# Substitutions in an antibody Fv against a DUF1858 domain-containing protein

The surface covered by this antibody Fv, on a bacterial DUF1858 domain-containing protein, had two chemically different parts. A helix presented a histidine and several charged side chains beside aliphatic ones, and a neighbouring loop exposed a leucine and a phenylalanine.

Target sequence: MTVLEVIHRHRKTETVFRKYDEQAGVCICCQALFETLEEVAGKYNLSLEGLLLELEAVASPVHPV

Starting design: VH: QVQLVQSGAEVKKPGSSVKVSCKASGYISDLGVYSWVRQAPGQGLEYLGYIVPFFGVTNYNEKFKGRVTITADKSTSTAYMELSSLRSEDTAVYYCARTEADVETDEEINVWGQGTMVTVSS VL: DVVMTQSPLSLPVTLGQPASISCRSSQSLLASNGYNYLNWFQQRPGQSPRRLIYKGSNRASGVPDRFSGSGSGTDFTLKISRVEAEDVGVYYCMQTIGGRWTFGQGTKLEIK

All structures and effects described here were predicted, and none was measured. Binder residues are marked VH or VL and numbered sequentially along each chain. Each variant was made from, and compared with, the best design so far, called the template.

In the first template, VH Leu31 lay against the target helix, while VH Asp30, VH Asp106 and VL Lys55 formed salt bridges with target Arg11, Arg9 and Glu5, respectively. VH Val33, Tyr50, Val52, Phe55 and Val57 gathered around target Leu33 and Phe34.

## VH L31W

Predicted engagement of the target waned with VH L31W. In CDR-H1, the leucine had nestled among target Leu4, Ile7, His8 and Arg11, whereas the tryptophan variant could not be placed reliably. The rigid indole was probably too large for this site, and the leucine stayed.

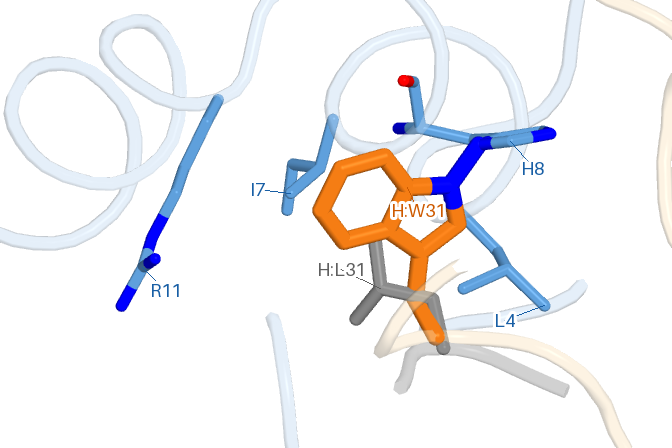
VH L31W beside target Leu4, Ile7, His8 and Arg11, with the old side chain in gray, the new one in orange and target residues in blue. The close-ups each come from a single predicted structure, whose polar contacts are dashed; the description keeps to bonds found in a majority of the models.

## VH D30R

For VH D30R, the model indicated severely impaired binding. The CDR-H1 aspartate had paired with target Arg11, and no dependable binding geometry emerged after its replacement. Reversing the charge presumably turned attraction into repulsion, and the template was unchanged.

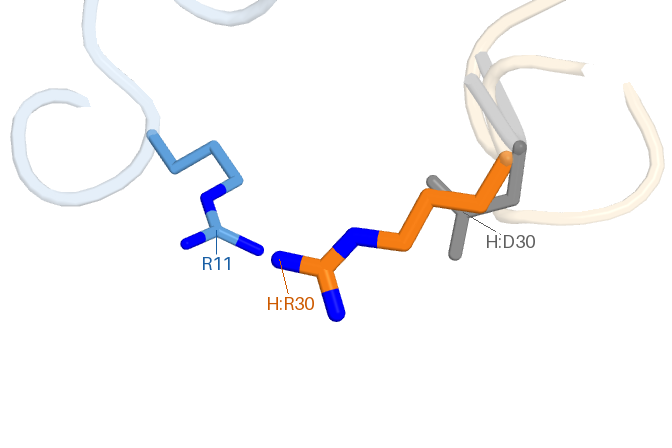
VH D30R beside target Arg11.

## VH V33T and VH Y34F

Together, VH V33T and Y34F pushed predicted binding downward. VH Val33 had rested against target Phe34, while VH Tyr34 had made no consistent contact, and the variant's position on the target was uncertain. Threonine may have put an unwelcome hydroxyl beside the aromatic ring, although an indirect effect of Y34F was also possible. Neither substitution was kept.

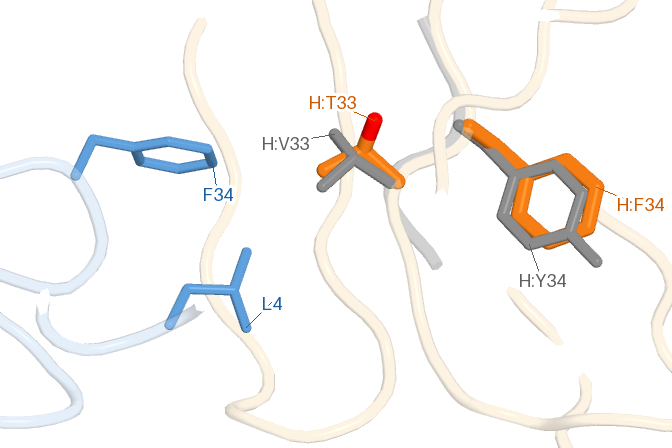
VH V33T and Y34F, overlaid on the template's pose, with target Leu4 and Phe34.

## VH F54Y

With VH F54Y in place, the template was predicted to be outperformed. The CDR-H2 phenylalanine had only grazed target Arg11 and Glu14, but tyrosine lay against Glu14 and formed a hydrogen bond to it. Elsewhere, VL Ser32 gained a hydrogen bond to target Glu38. The added hydroxyl apparently suited this charged part of the helix by offering the carboxylate a donor while preserving the ring. This variant became the template.

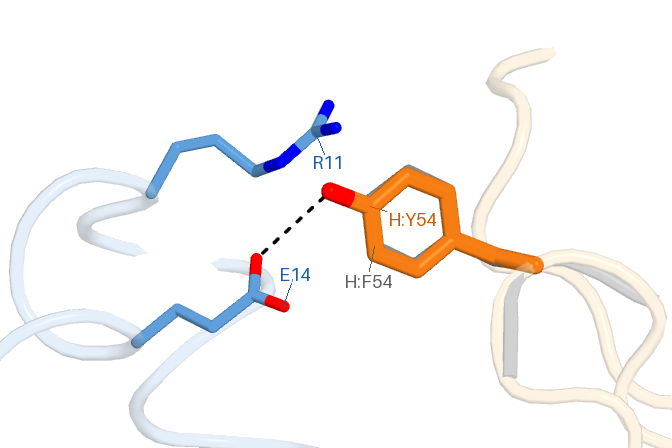
VH F54Y beside target Arg11 and Glu14.

## VH V52L and VL G98L

The variant carrying VH V52L and VL G98L was expected to bind far less tightly than the template. VH Val52 had contacted target Leu33 and Phe34, and VL Gly98 in CDR-L3 had just reached Phe34. The variant found no convincing placement and was discarded. Both substitutions added bulk near the same target loop, so either could have crowded it.

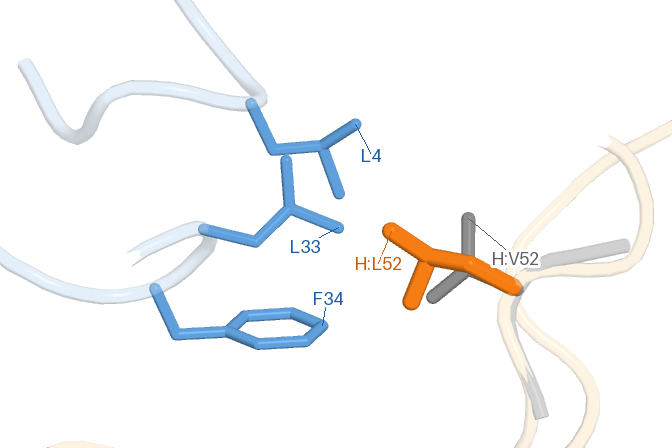
VH V52L, overlaid on the template's pose, with target Leu4, Leu33 and Phe34.

## VH A101M

Modelled engagement intensified with VH A101M. The CDR-H3 alanine had touched target His8 and formed a backbone hydrogen bond to it. Methionine preserved both interactions and extended the packing to target Glu5 and Arg9. Charged residues have nonpolar methylene groups, and the flexible methionine plausibly gained by covering them. The substitution was carried forward.

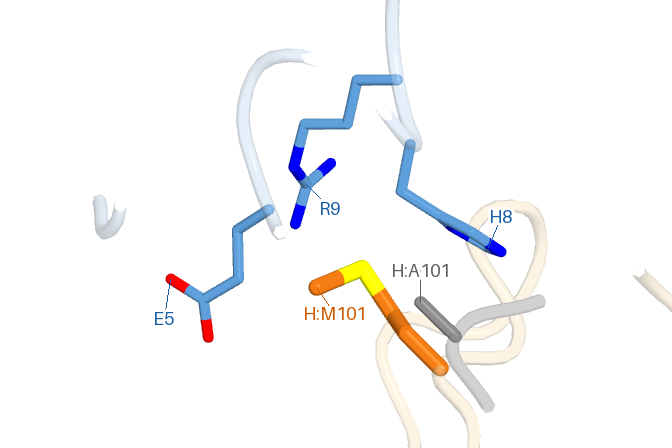
VH A101M beside target Glu5, His8 and Arg9.

## VL I97L

Model output for VL I97L showed essentially unaltered binding. Neither isoleucine nor leucine made a lasting target contact from this CDR-L3 position, which probably explained why exchanging the isomers mattered little. The template kept isoleucine.

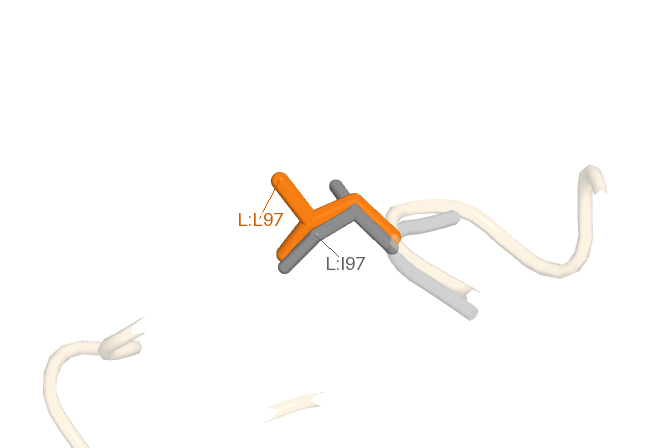
VL I97L, with no target residue near enough to be drawn.

## VL G98M and VL G99R

VL G98M with G99R drove predicted binding sharply downward. Both glycines had brushed target Phe34. Afterwards, VL Met98 had no stable partner and VL Arg99 only skimmed target Gln31. These marginal contacts did not explain so large a loss. Glycine permits backbone shapes that other residues disfavor, so either replacement may have distorted CDR-L3. Both glycines were retained.

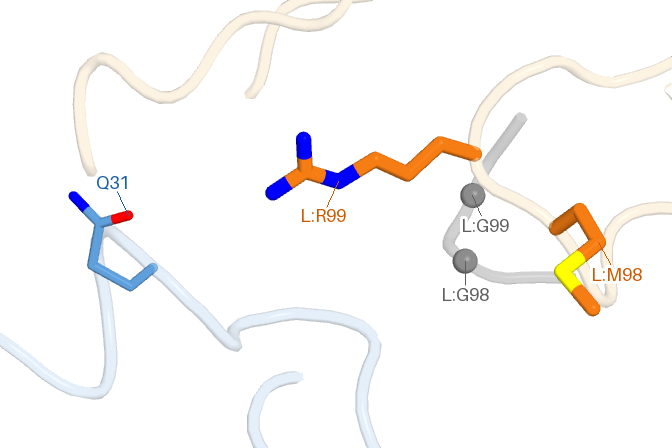
VL G98M and G99R near target Gln31, with the template overlaid on the variant's pose.

## VH M101E and VL T96D

Against the variant with VH M101E and VL T96D, the template remained by far the better predicted binder. VH Met101 had covered target Glu5, His8 and Arg9, whereas VL Thr96 had lacked a regular contact. No trustworthy complex was obtained for the variant. A carboxylate near target Glu5 could have been repelled, but its effect could not be separated from that of the new VL aspartate.

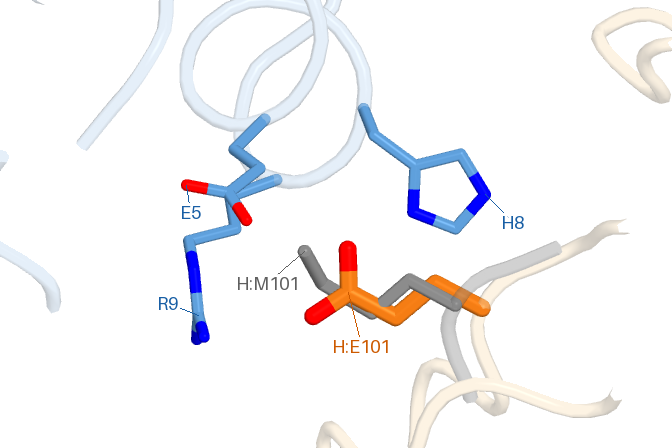
VH M101E, overlaid on the template's pose, with target Glu5, His8 and Arg9.

## VH F55N and VH D106W

The variant combining VH F55N and D106W was expected to bind much more weakly than the template. VH Phe55 had lain against target Ile7, Cys29 and Leu33, and VH Asp106 had paired with target Arg9. The variant's binding mode was unresolved, and it was set aside. Loss of the hydrophobic ring, loss of the salt bridge or the bulk of tryptophan could each have contributed.

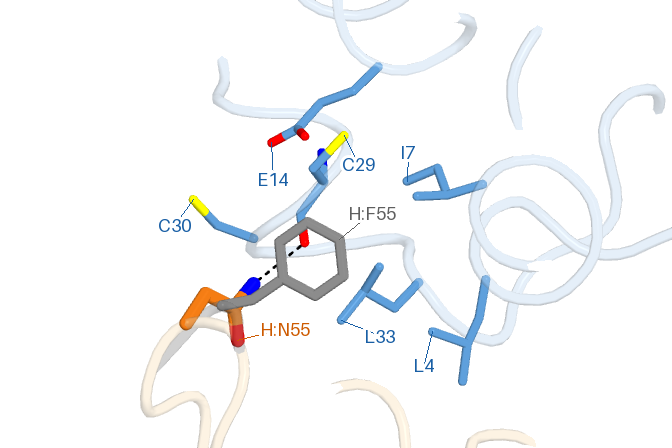
VH F55N among target residues including Ile7, Cys29 and Leu33.

## VH V52N

Computed engagement fell steeply with VH V52N. Valine had fitted against target Leu33 and Phe34, while the asparagine variant had no well-defined orientation. These nonpolar side chains offered an amide no hydrogen-bond partners, so burying it was probably costly. Valine remained in the template.

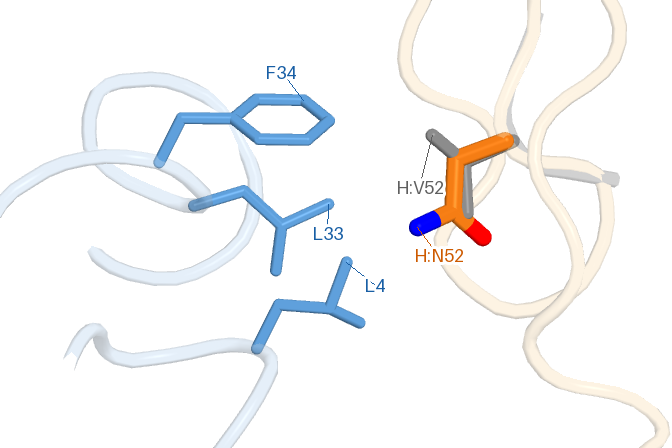
VH V52N, overlaid on the template's pose, with target Leu4, Leu33 and Phe34.

## VH Y54F and VH D106G

For VH Y54F with D106G, the model returned impaired binding. The restored phenylalanine leaned on target Arg11 but lacked the hydrogen bond to Glu14, and glycine gave up the salt bridge to target Arg9. The earlier F54Y result suggested that the missing hydroxyl contributed, while the cost of D106G alone remained unknown. The pair was not adopted.

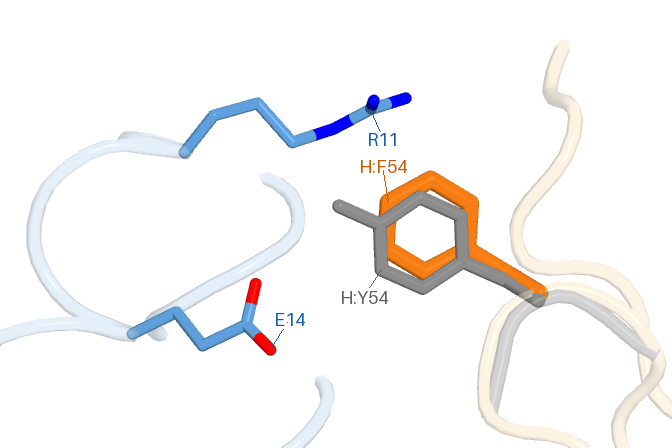
VH Y54F beside target Arg11 and Glu14.

## VH L31T and VL Y37R

VH L31T with VL Y37R moved predicted binding upward. Threonine gave up the leucine's contacts with target Leu4 and Ile7, stayed against His8 and Arg11, and added a hydrogen bond to His8. In CDR-L1, the tyrosine had scarcely reached target Thr2, whereas arginine formed a salt bridge with target Glu39 and a hydrogen bond to the backbone of Phe34.

Other contacts appeared as well: VH Phe55 reached target Leu4, VH Glu100 settled against target His8, and VL Ser32 gained a backbone hydrogen bond with target Glu39. Both new side chains seemed to have found suitable polar partners, so neither could be given the credit alone. Both entered the template.

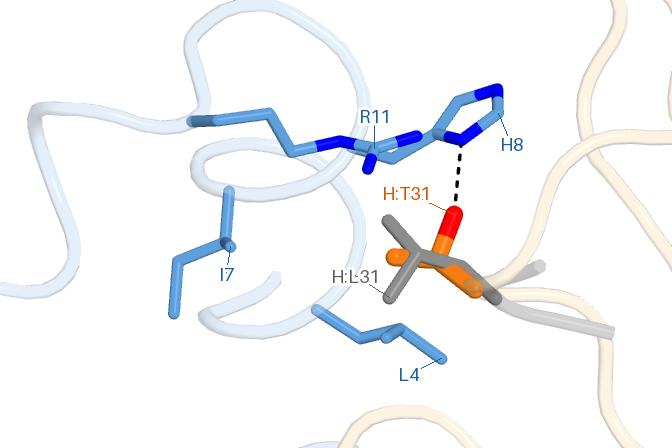
VH L31T beside target Leu4, Ile7, His8 and Arg11.

## VH T31R

When VH T31R was introduced, the template remained the better predicted binder. Arginine contacted target Ile7 and His8, but it lost the hydrogen bond to His8 and brought a positive charge close to target Arg11. VH Glu100 also lost contact with His8. Repulsion probably contributed, and the earlier tryptophan result suggested that this position also accommodated large side chains poorly.

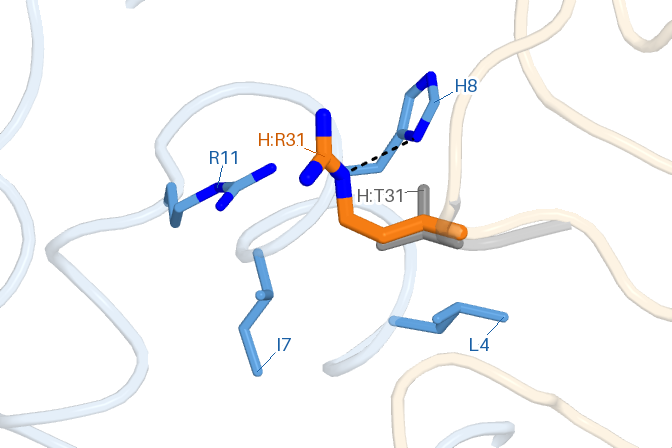
VH T31R beside target Leu4, Ile7, His8 and Arg11.

## VL N33T

The VL N33T variant was expected to bind about as well as the template. Asparagine and threonine both rested against target Thr36, so either small polar side chain appeared adequate at this CDR-L1 position. Asparagine was kept.

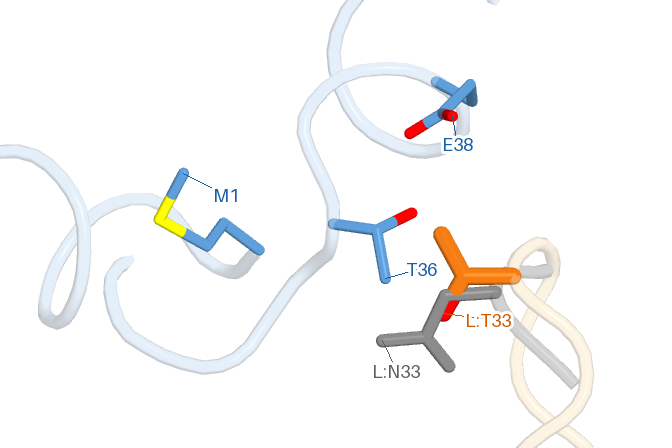
VL N33T beside target Met1, Thr36 and Glu38.

## VH V103A

Predicted engagement persisted almost unchanged with VH V103A. The CDR-H3 valine had lain against target Arg9, while alanine made only glancing contact with target His8, and VH Glu100 no longer rested on that histidine. The lost contacts apparently contributed little. The template retained valine.

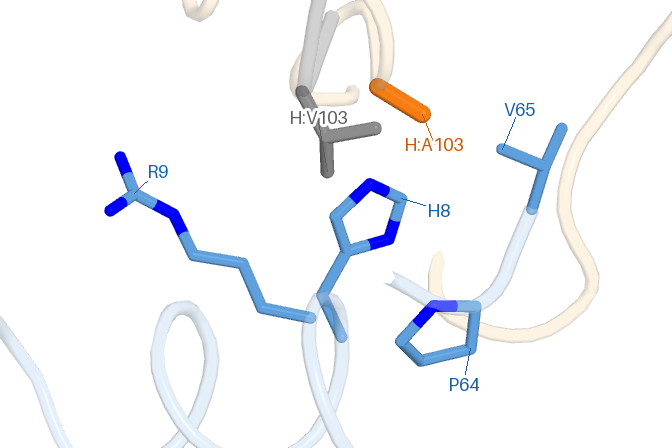
VH V103A with target His8, Arg9, Pro64 and Val65.

## VH V57L and VL K55E

Model output for VH V57L with VL K55E showed greatly impaired binding. VH Val57 had contacted target Leu33, while VL Lys55 in CDR-L2, initially paired with target Glu5, by now touched it only lightly. The variant could not be positioned with confidence and was dropped. Leucine may have crowded the target loop, glutamate may have repelled Glu5, or both.

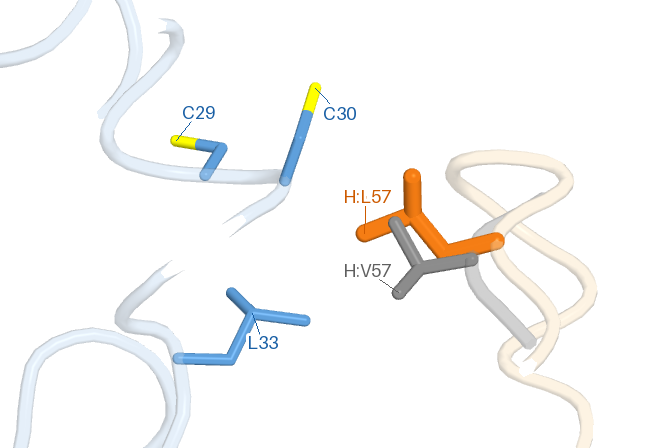
VH V57L, overlaid on the template's pose, with target Cys29, Cys30 and Leu33.

## The design with VH L31T, F54Y and A101M and VL Y37R

The best design overall carried these four substitutions. It was predicted to bind far better than the starting design, and its interface was modelled with confidence.

Final design: VH: QVQLVQSGAEVKKPGSSVKVSCKASGYISDTGVYSWVRQAPGQGLEYLGYIVPYFGVTNYNEKFKGRVTITADKSTSTAYMELSSLRSEDTAVYYCARTEMDVETDEEINVWGQGTMVTVSS VL: DVVMTQSPLSLPVTLGQPASISCRSSQSLLASNGYNRLNWFQQRPGQSPRRLIYKGSNRASGVPDRFSGSGSGTDFTLKISRVEAEDVGVYYCMQTIGGRWTFGQGTKLEIK

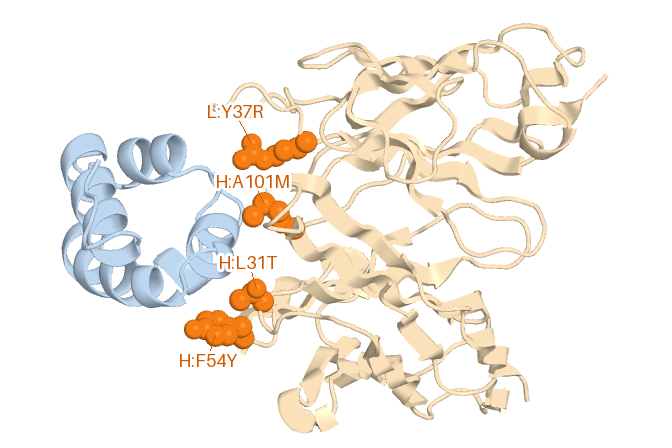
The whole complex, with the target in pale blue, the binder in pale orange and the side chains introduced by VH L31T, F54Y and A101M and VL Y37R as orange spheres.

## What the predictions favored

Along the target helix, the predictions favored packing combined with matched polar groups. The two gains traced to single substitutions came from VH Tyr54, which offered a hydroxyl to target Glu14, and VH Met101, which spread across target Glu5, His8 and Arg9. A negative charge at VH Asp30 suited target Arg11, and VH Asp106 similarly faced Arg9, although it was never tested alone. A small hydrogen-bonding residue, VH Thr31, at target His8 was favored jointly with a long cation, VL Arg37, reaching target Glu39 and the Phe34 backbone.

Around target Leu33 and Phe34, the predictions favored keeping the compact, nonpolar VH Val33, Val52 and Val57 beside the aromatic VH Tyr50 and Phe55, along with VL Gly98 and Gly99. Most of this evidence came from paired substitutions, and VH Tyr50 was never varied. VL Asn33, VL Ile97 and VH Val103 each tolerated a conservative replacement.

The predictions argued against large side chains at VH position 31, positive charge near target Arg11 and a polar amide at VH position 52. With less certainty, they also disfavored added negative charge near target Glu5 and extra bulk around the target's hydrophobic loop.